A protein surface rich in methionine and aromatic rings poses a problem of fit: a binder must cover flexible, oily side chains while accommodating the polar groups among them. Here that surface belonged to a YciI family protein from Actinomycetes. Every structure and effect on binding described below came from computation, not experiment.

Target sequence: MKYMVLMAANKQGWDDMSSWSQDDMQTMFQFMEDLNAEMTKNGEMLQGIGLAGPGAMKTVQTKGDGEPIITDGPFPETKEVLAGYWILDVASEERVLELATRISLSPGKNGEPSNTPVEVHAIPDQDIDPLKL

Starting minibinder, 75 residues: PPLSFAFFQALFVLFQYYLQGNDEEFEKSLEFLVERVKKKGEDPEDILDRFLDTAPDLDPEVAEDLRRRLREAAQ

Folding the sequences together gives this model.
Amino acid sequence: MKYMVLMAANKQGWDDMSSWSQDDMQTMFQFMEDLNAEMTKNGEMLQGIGLAGPGAMKTVQTKGDGEPIITDGPFPETKEVLAGYWILDVASEERVLELATRISLSPGKNGEPSNTPVEVHAIPDQDIDPLKL
Amino acid sequence: PPLSFAFFQALFVLFQYYLQGNDEEFEKSLEFLVERVKKKGEDPEDILDRFLDTAPDLDPEVAEDLRRRLREAAQ
């Protein structure tokens, strides 16, 4: 069963990272690498990628004549900006909800749980079967 | 290879130390990341370049200074 798992943060969450100590960064790094290693060992990790955050993103919207409007940063009403995502292949929804919970607990300032919002999206089975090969 | 979430987040924090002029935390974080990249059998400069590619408007002097400091830490 395939899922897309999206980790996001609001402006405060992104701003708080600027105040992390080096020990806070190492604690986050070890936690997330250990989680990624577990998912990889279990054959659950299809992708796991960090995103550049609000300072490096652009938004694009076309007008009725197809002219693009390209702006730096998120749309003005955007509350949360994606920090990373995973594409996971798991045995059950219970398993992906467990993994998403652990991602939401990713340590932040002073090693405290960041409690970041995590979205879990089912990916409809688009592949018939790898053995159709 | 793609940057893992942990590497990308750690590089983002490293860059905040650079912008703040927090040299002590910057150098400690840089040493930590270089060691982890080498342990994976990867080139630290390639990892930094993939991160910097996400900030194409970055001052070229800042990018070159970051590369220089990385090379020194990797020696």
């Amino acid at each position: 069963m395939k899922y897309m798992v999206l980790m996001a943060a609001n402006k405060q969450g992104w701003d708080d990272m600027s105040s992390w100590s080096q020990d806070d960064m190492q604690t986050m790094f070890q936690f997330m690498e250990d989680l990624n290693a577990e998912m990889t060992k279990n054959g659950e990790m299809l992708q796991g990628i960090g995103l550049a955050g609000p300072g490096a993103m652009k938004t694009v919207q076309t007008k009725g004549d197809g002219e693009p409007i390209i702006t730096d940063g998120p749309f003005p009403e955007t509350k949360e900006v994606l920090a990373g995502y995973w594409i996971l292949d798991v045995a059950s929804e219970e398993r992906v909800l467990e993994l998403a919970t652990r991602i939401s607990l990713s340590p932040g300032k002073n090693g405290e749980p960041s409690n970041t919002p995590v979205e879990v999206h089912a990916i409809p089975d688009q592949d018939i079967d790898p053995l159709k090969l | 290879p793609p940057l893992s979430f942990a590497f990308f987040q750690a590089l983002f924090v490293l860059f905040q130390y650079y912008l703040q002029g927090n040299d002590e935390e910057f150098e400690k974080s840089l040493e930590f990341l270089v060691e982890r990249v080498k342990k994976k059998g990867e080139d630290p400069e390639d990892i930094l370049d993939r991160f910097l590619d996400t900030a194409p408007d970055l001052d070229p002097e800042v990018a070159e200074d970051l590369r220089r400091r990385l090379r020194e830490a990797a020696q």

The binder's first helix lay against target residues including Met17, Met25, Met28 and Phe29. Its second helix ran beside target Gln22 through Glu33, while binder Leu3 made a backbone hydrogen bond with target Gly50. A script chose mutations in the binder, building each candidate from the best design so far.

The first candidate changed Gln9 to Ala and Phe51 to Tyr. Gln9, in the first helix, had touched target Met17 and Met28; Phe51, in the third, had no stable target partner. The pair was predicted to improve binding, and both mutations were kept. Ala9 still touched target Met28, while Tyr51 stayed off the interface. Removing a polar amide from between methionines may have helped, although Tyr51 could have acted through the binder's fold.

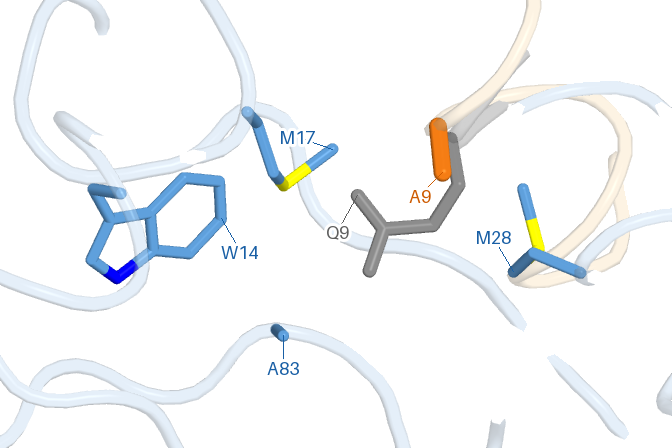
Gln9 to Ala near target Met17 and Met28, with the old side chain gray, the new one orange and target residues blue. Each close-up shows one of several predicted models, with close polar atoms joined by dashes; only those that persist from model to model count as bonds in the text.

Next came Ala9 to Arg and Phe32 to His. Ala9 had met target Met28, and Phe32, in the second helix, had covered target Met25, Gln26 and Phe29. These mutations were predicted to impair binding severely and were dropped. No reliable bound arrangement emerged. A charge beside methionine and a more polar ring could each have suited this oily surface poorly.

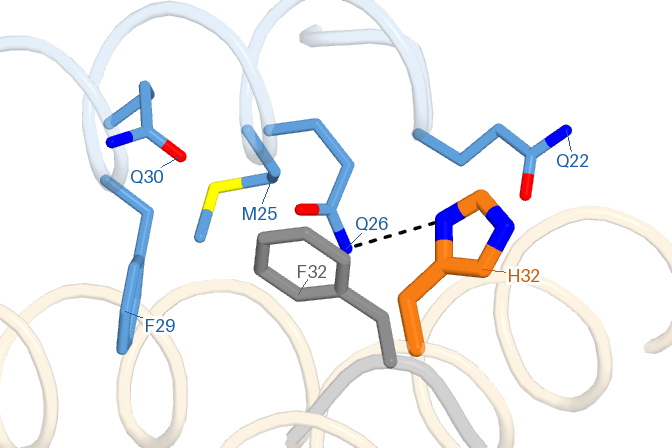
Phe32 to His beside target Met25, Gln26 and Phe29.

Another candidate combined Phe7 to Lys, Lys28 to Leu, Phe32 to Thr and Leu33 to Ala. Binder Phe7, Phe32 and Leu33 had all bordered target Phe29, while Lys28 had touched target Gln22. Binding was predicted to be greatly impaired, and the set was discarded. The binder could not be placed with confidence, plausibly because so much of the hydrophobic cover around target Phe29 had gone at once.

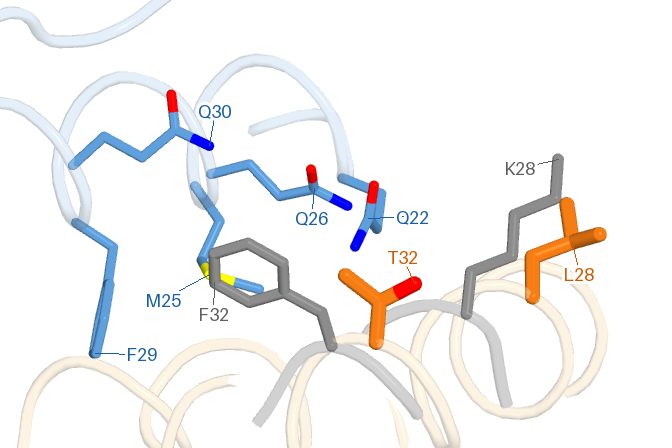
Phe32 to Thr and Lys28 to Leu, overlaid on the earlier design's pose, near target Gln22, Met25 and Phe29.

Tyr17 to Trp was paired with Arg36 to Lys. Tyr17, in the first helix, had hydrogen-bonded to the backbone of target Trp20, Ser21 and Gln22; Arg36, in the second, had leaned on target Phe29. Predicted binding was essentially unchanged, and neither mutation was adopted. Trp17 lay along the same stretch and kept the bond to target Trp20, while Lys36 still met target Phe29. Similar chemistry apparently did a similar job.

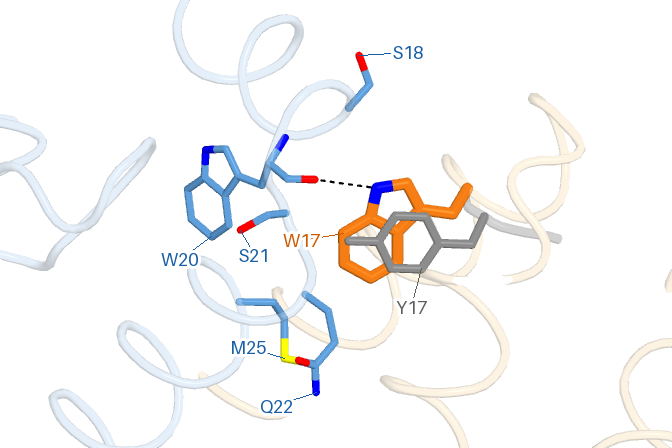
Tyr17 to Trp alongside target Trp20, Ser21 and Gln22.

The next candidate carried Phe7 to Trp, Ala10 to Met, Glu25 to Asp and Arg36 to Gln. Phe7 had touched target Phe29 and Glu33, Ala10 target Met25 and Phe29, and Arg36 target Phe29; Glu25 had hydrogen-bonded to the backbone of target Gln22. Together they were predicted to improve binding, making this the best design so far.

Trp7 stayed against target Phe29 and added a hydrogen bond to target Glu33, which phenylalanine, lacking a ring NH, cannot donate. Met10 and Gln36 kept their predecessors' partners, Asp25 merely touched target Gln22, and binder Phe8 lost target Leu51 and Ala52. The new bond and fuller packing by Met10 were plausible contributors, but neither was tested alone.

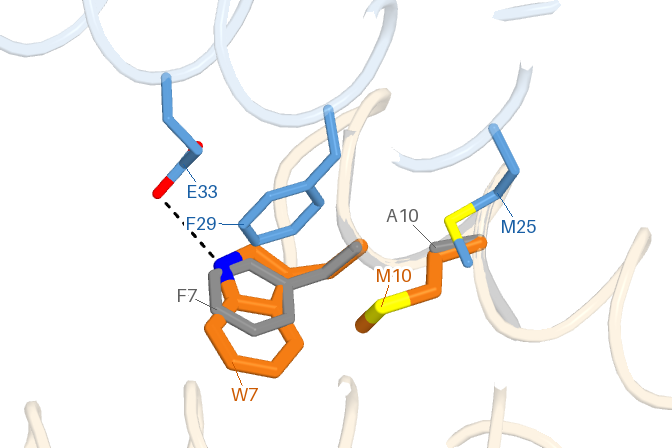
Ala10 to Met and Phe7 to Trp with target Met25, Phe29 and Glu33.

Phe5 to Tyr and Phe32 to Tyr each added a hydroxyl. Phe5, early in the first helix, had rested against target Met7 and Ala83, and Phe32 against target Met25, Gln26 and Phe29. The prediction for binding hardly moved, so the phenylalanines stayed. Both rings kept their partners and Tyr5 also reached target Met32, though binder Ser4 lost its hydrogen bond to target Glu33. Both sites seemed to tolerate a hydroxyl on the ring.

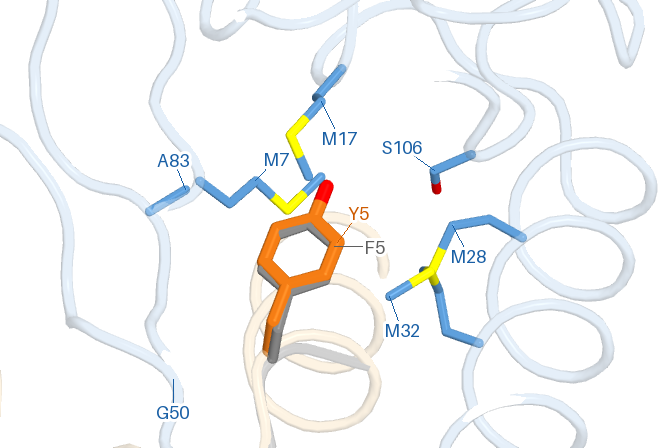
Phe5 to Tyr among target Met7, Met32 and Ala83.

Ala9 to Val and Phe12 to Ala redistributed bulk along the first helix, where Ala9 had touched target Met28 and Phe12 target Trp14 and Met17. This was predicted to impair binding and was not kept. Val9 additionally reached target Met17 and Trp20, but Ala12 made no lasting contact, and several contacts elsewhere shifted. Losing the ring probably cost more than valine supplied, although crowding by valine remained possible.

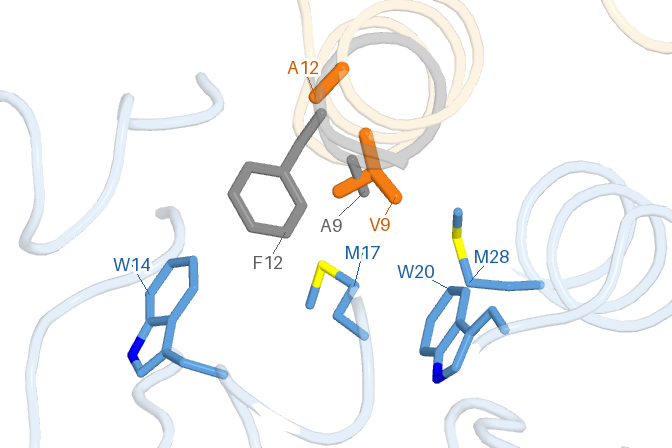
Ala9 to Val and Phe12 to Ala near target Trp14, Met17, Trp20 and Met28.

Gln36 to Tyr came with Thr54 to Trp. Gln36 had touched target Phe29, and Thr54, in the third helix, target Ala52. The candidate was predicted to impair binding and was set aside. Tyr36 kept target Phe29 and hydrogen-bonded to target Glu33, but binder Ser4 and Trp7 lost their bonds to that carboxylate. Trp54 found no stable partner. The new hydrogen bond may simply have displaced existing ones.

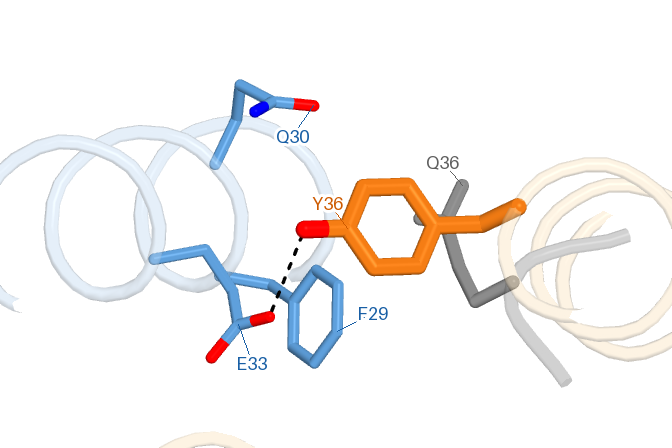
Gln36 to Tyr beside target Phe29 and Glu33.

Then came Phe5 to Gln, Val13 to Met, Asp25 to His and Phe32 to Glu. Phe5 had touched target Met7 and Ala83, Val13 target Met17 and Met25, Asp25 target Gln22, and Phe32 the patch around target Phe29. A large impairment of binding was predicted, and all were rejected. Without a trustworthy model of the complex, the cause was uncertain, though exchanging hydrophobic rings for an amide and an acid was a likely one.

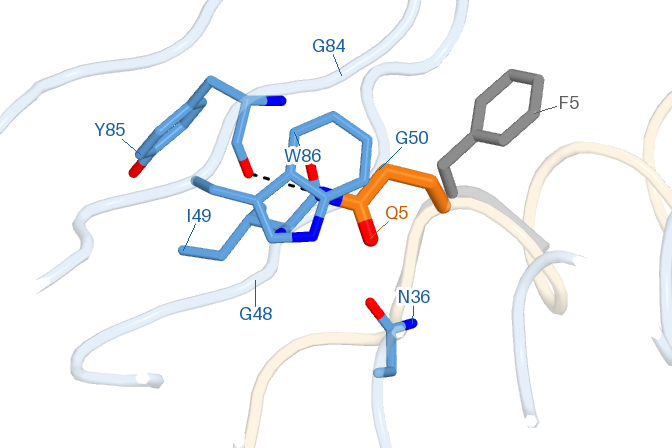
Phe5 to Gln with target Gly48, Ile49, Gly50 and Trp86.

Asp25 to Glu was tried with Ala55 to Glu. Asp25 had touched target Gln22, while Ala55 sat in a loop without a regular target partner. Modelled binding stayed about the same, and neither was retained. Glu25 regained the bond to the backbone of target Gln22, Glu55 remained unengaged, and binder Ala9 lost target Met28. The restored bond may have been worth little because water competes for such groups.

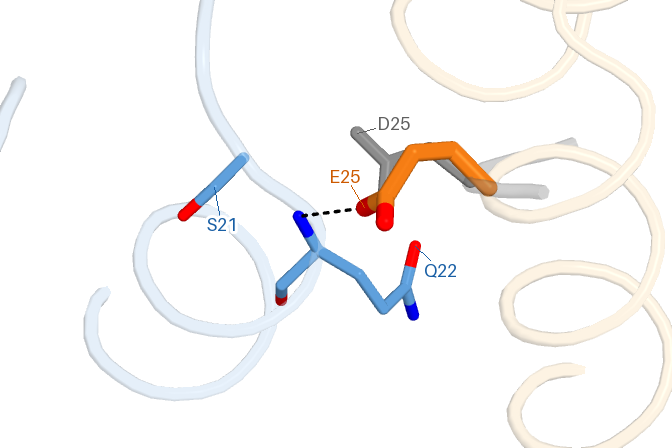
Asp25 to Glu near target Ser21 and Gln22.

Ser4 to Tyr and Trp7 to Met replaced residues that had hydrogen-bonded to target Glu33; Trp7 had also touched target Phe29. The combination was predicted to impair binding and went no further. Tyr4, in the loop before the first helix, lay against target Gly48, and binder Met7 kept only target Phe29. Losing the bonds to the carboxylate was a reasonable explanation.

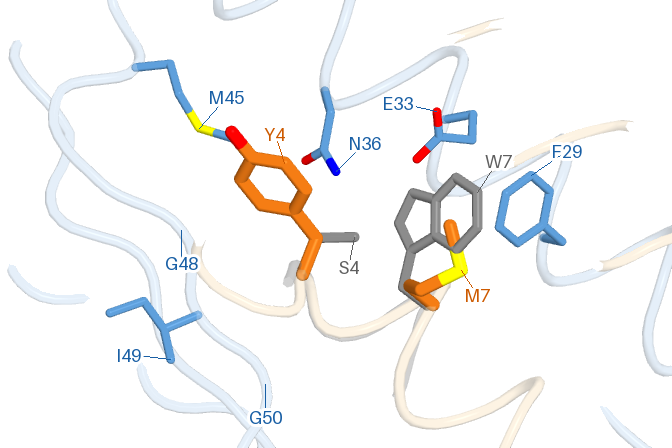
Ser4 to Tyr and Trp7 to Met with target Phe29, Glu33 and Gly48.

Tyr17 to Gln and Phe32 to Met followed. Tyr17 had bonded to the target backbone from Trp20 to Gln22, and Phe32 had covered target Met25, Gln26 and Phe29. Binding was predicted to be impaired, so the best design so far stood. Gln17 only grazed the target, binder Met32 kept the ring's partners, and Trp7 lost its bond to target Glu33. Either mutation could have loosened the packing, since touching the same residues does not guarantee an equally close fit.

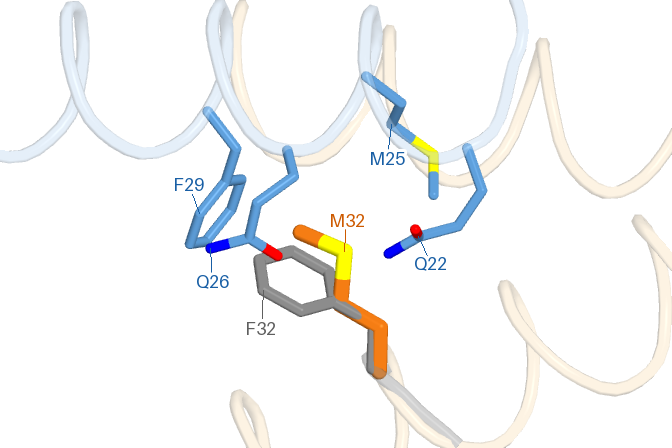
Phe32 to Met against target Met25, Gln26 and Phe29.

One candidate joined Phe5 to Ile, Ala6 to Leu, Ser29 to Thr and Phe32 to Leu. Phe5 had touched target Met7 and Ala83, Ala6 and Phe32 had shared target Phe29, and Ser29 had just brushed target Gln22 and Met25. The set was predicted to impair binding sharply and was abandoned.

Ile5 instead met the target strands at Gly48 to Gly50 and Gly84 to Trp86. Leu6 reached target Glu33, which lost its bonds from binder Ser4 and Trp7. Thr29 touched target Met25, and Leu32 missed target Phe29. Because the ring replacements were still hydrophobic, the result suggested that shape mattered too.

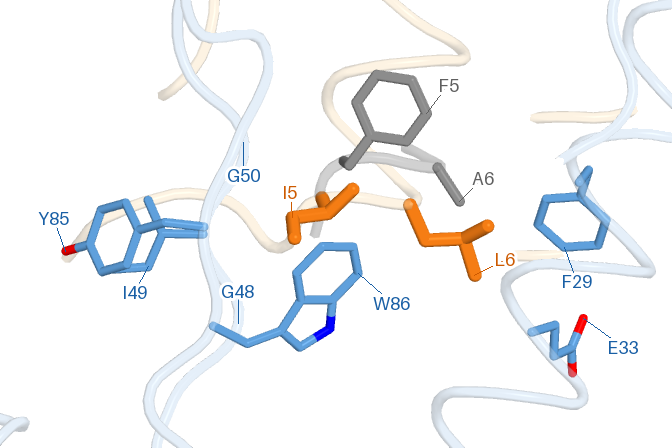
Phe5 to Ile and Ala6 to Leu near target Phe29, Glu33, Ile49 and Trp86.

Ser4 to Asn was combined with Tyr17 to Met. Ser4 had hydrogen-bonded to target Glu33, and Tyr17 to the target backbone from Trp20 to Gln22. These mutations were predicted to improve binding and were carried forward. Asn4 preserved the bond to target Glu33, while binder Met17 rested on target Ser21 without tyrosine's hydrogen bonds. Binder Phe8, Val13 and Asp25 gained target Ala52, Trp20 and Ser21, respectively. The binder may have settled more snugly, though the responsible mutation could not be identified.

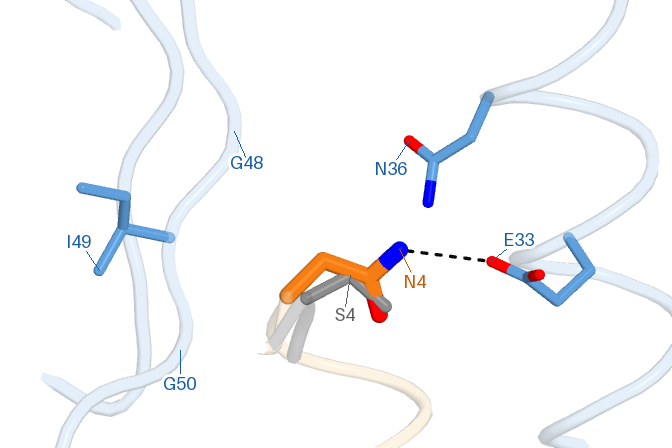
Ser4 to Asn beside target Glu33 and Asn36.

Phe32 to Gln and Thr54 to Ala came next. Phe32 had spanned target Met25, Gln26 and Phe29, and Thr54 had touched target Ala52. The prediction was for greatly impaired binding, and both were discarded. Gln32 hydrogen-bonded to target Gln22 and kept target Gln26 but left the hydrophobic partners, while Ala54 scarcely reached the target. A polar bond was probably a poor exchange for the lost packing.

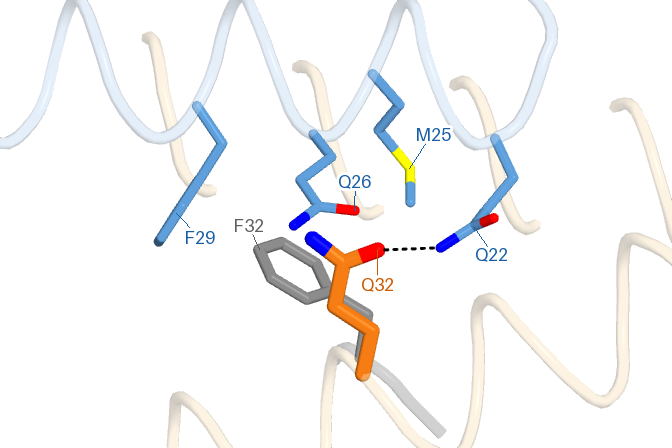
Phe32 to Gln with target Gln22, Met25, Gln26 and Phe29.

Phe5 to Tyr returned alongside Asn22 to Arg. Phe5 had touched target Met7, Met32 and Ala83; Asn22, in a loop, had no persistent target contact. No appreciable change in binding was predicted, and neither was kept. Tyr5 added target Trp86 and Arg22 bonded to the backbone of target Trp20, but binder Asp25 lost target Ser21 and Gln22. Gains and losses may have cancelled.

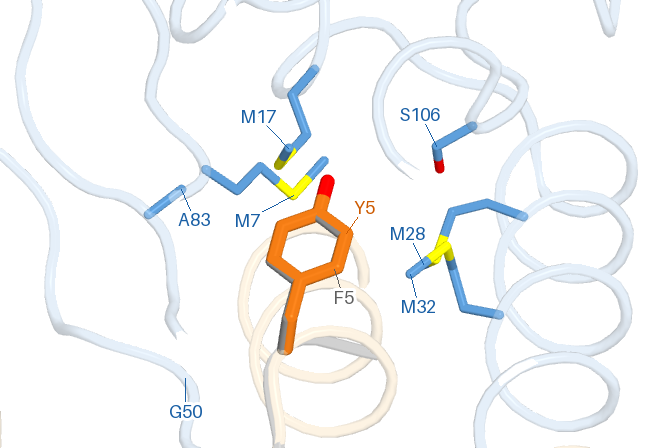
Phe5 to Tyr near target Met7, Met28, Met32 and Ala83.

The best design overall was the candidate that introduced Asn4 and Met17, having inherited Trp7, Ala9, Met10, Asp25, Gln36 and Tyr51. Together these mutations were predicted to improve binding greatly over the start, with a confidently modelled interface.

Final sequence: PPLNFAWFAMLFVLFQMYLQGNDEDFEKSLEFLVEQVKKKGEDPEDILDRYLDTAPDLDPEVAEDLRRRLREAAQ

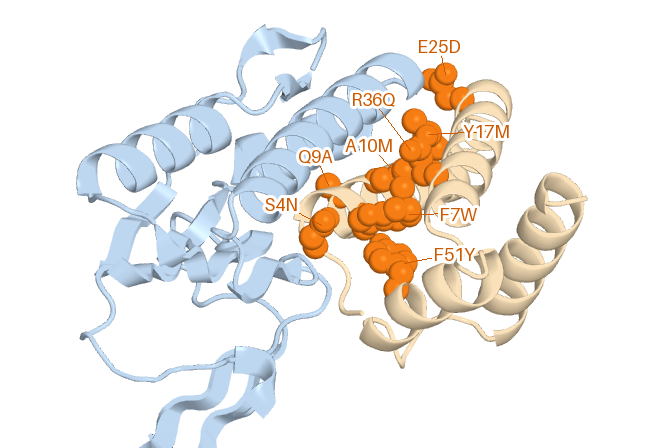
The final complex, with the target pale blue, the binder pale orange and side chains that differ from the start as orange spheres.

For this target, the predictions favored a largely hydrophobic first helix supported by the second. On the binder, that meant Phe or Tyr at position 5 against target Met7 and Ala83, and at position 32 against target Met25 and Phe29. They also favored small Ala9, Met10, and aromatic Phe12 beside target Trp14. The preferred partners for target Glu33 were hydrogen-bond donors, Asn or Ser at binder position 4 and Trp at 7. Binder position 17 accepted Tyr, Trp or Met, suggesting that nonpolar bulk counted for more there than hydrogen bonding.

The predictions disfavored candidates that removed the rings at binder positions 5, 7, 12 or 32, put charges against the oily surface, or gave up Thr54's contact with target Ala52. Extra hydrogen bonds near target Trp20 and Gln22 brought no evident predicted gain. Because mutations always came in groups, each of these preferences remained an inference.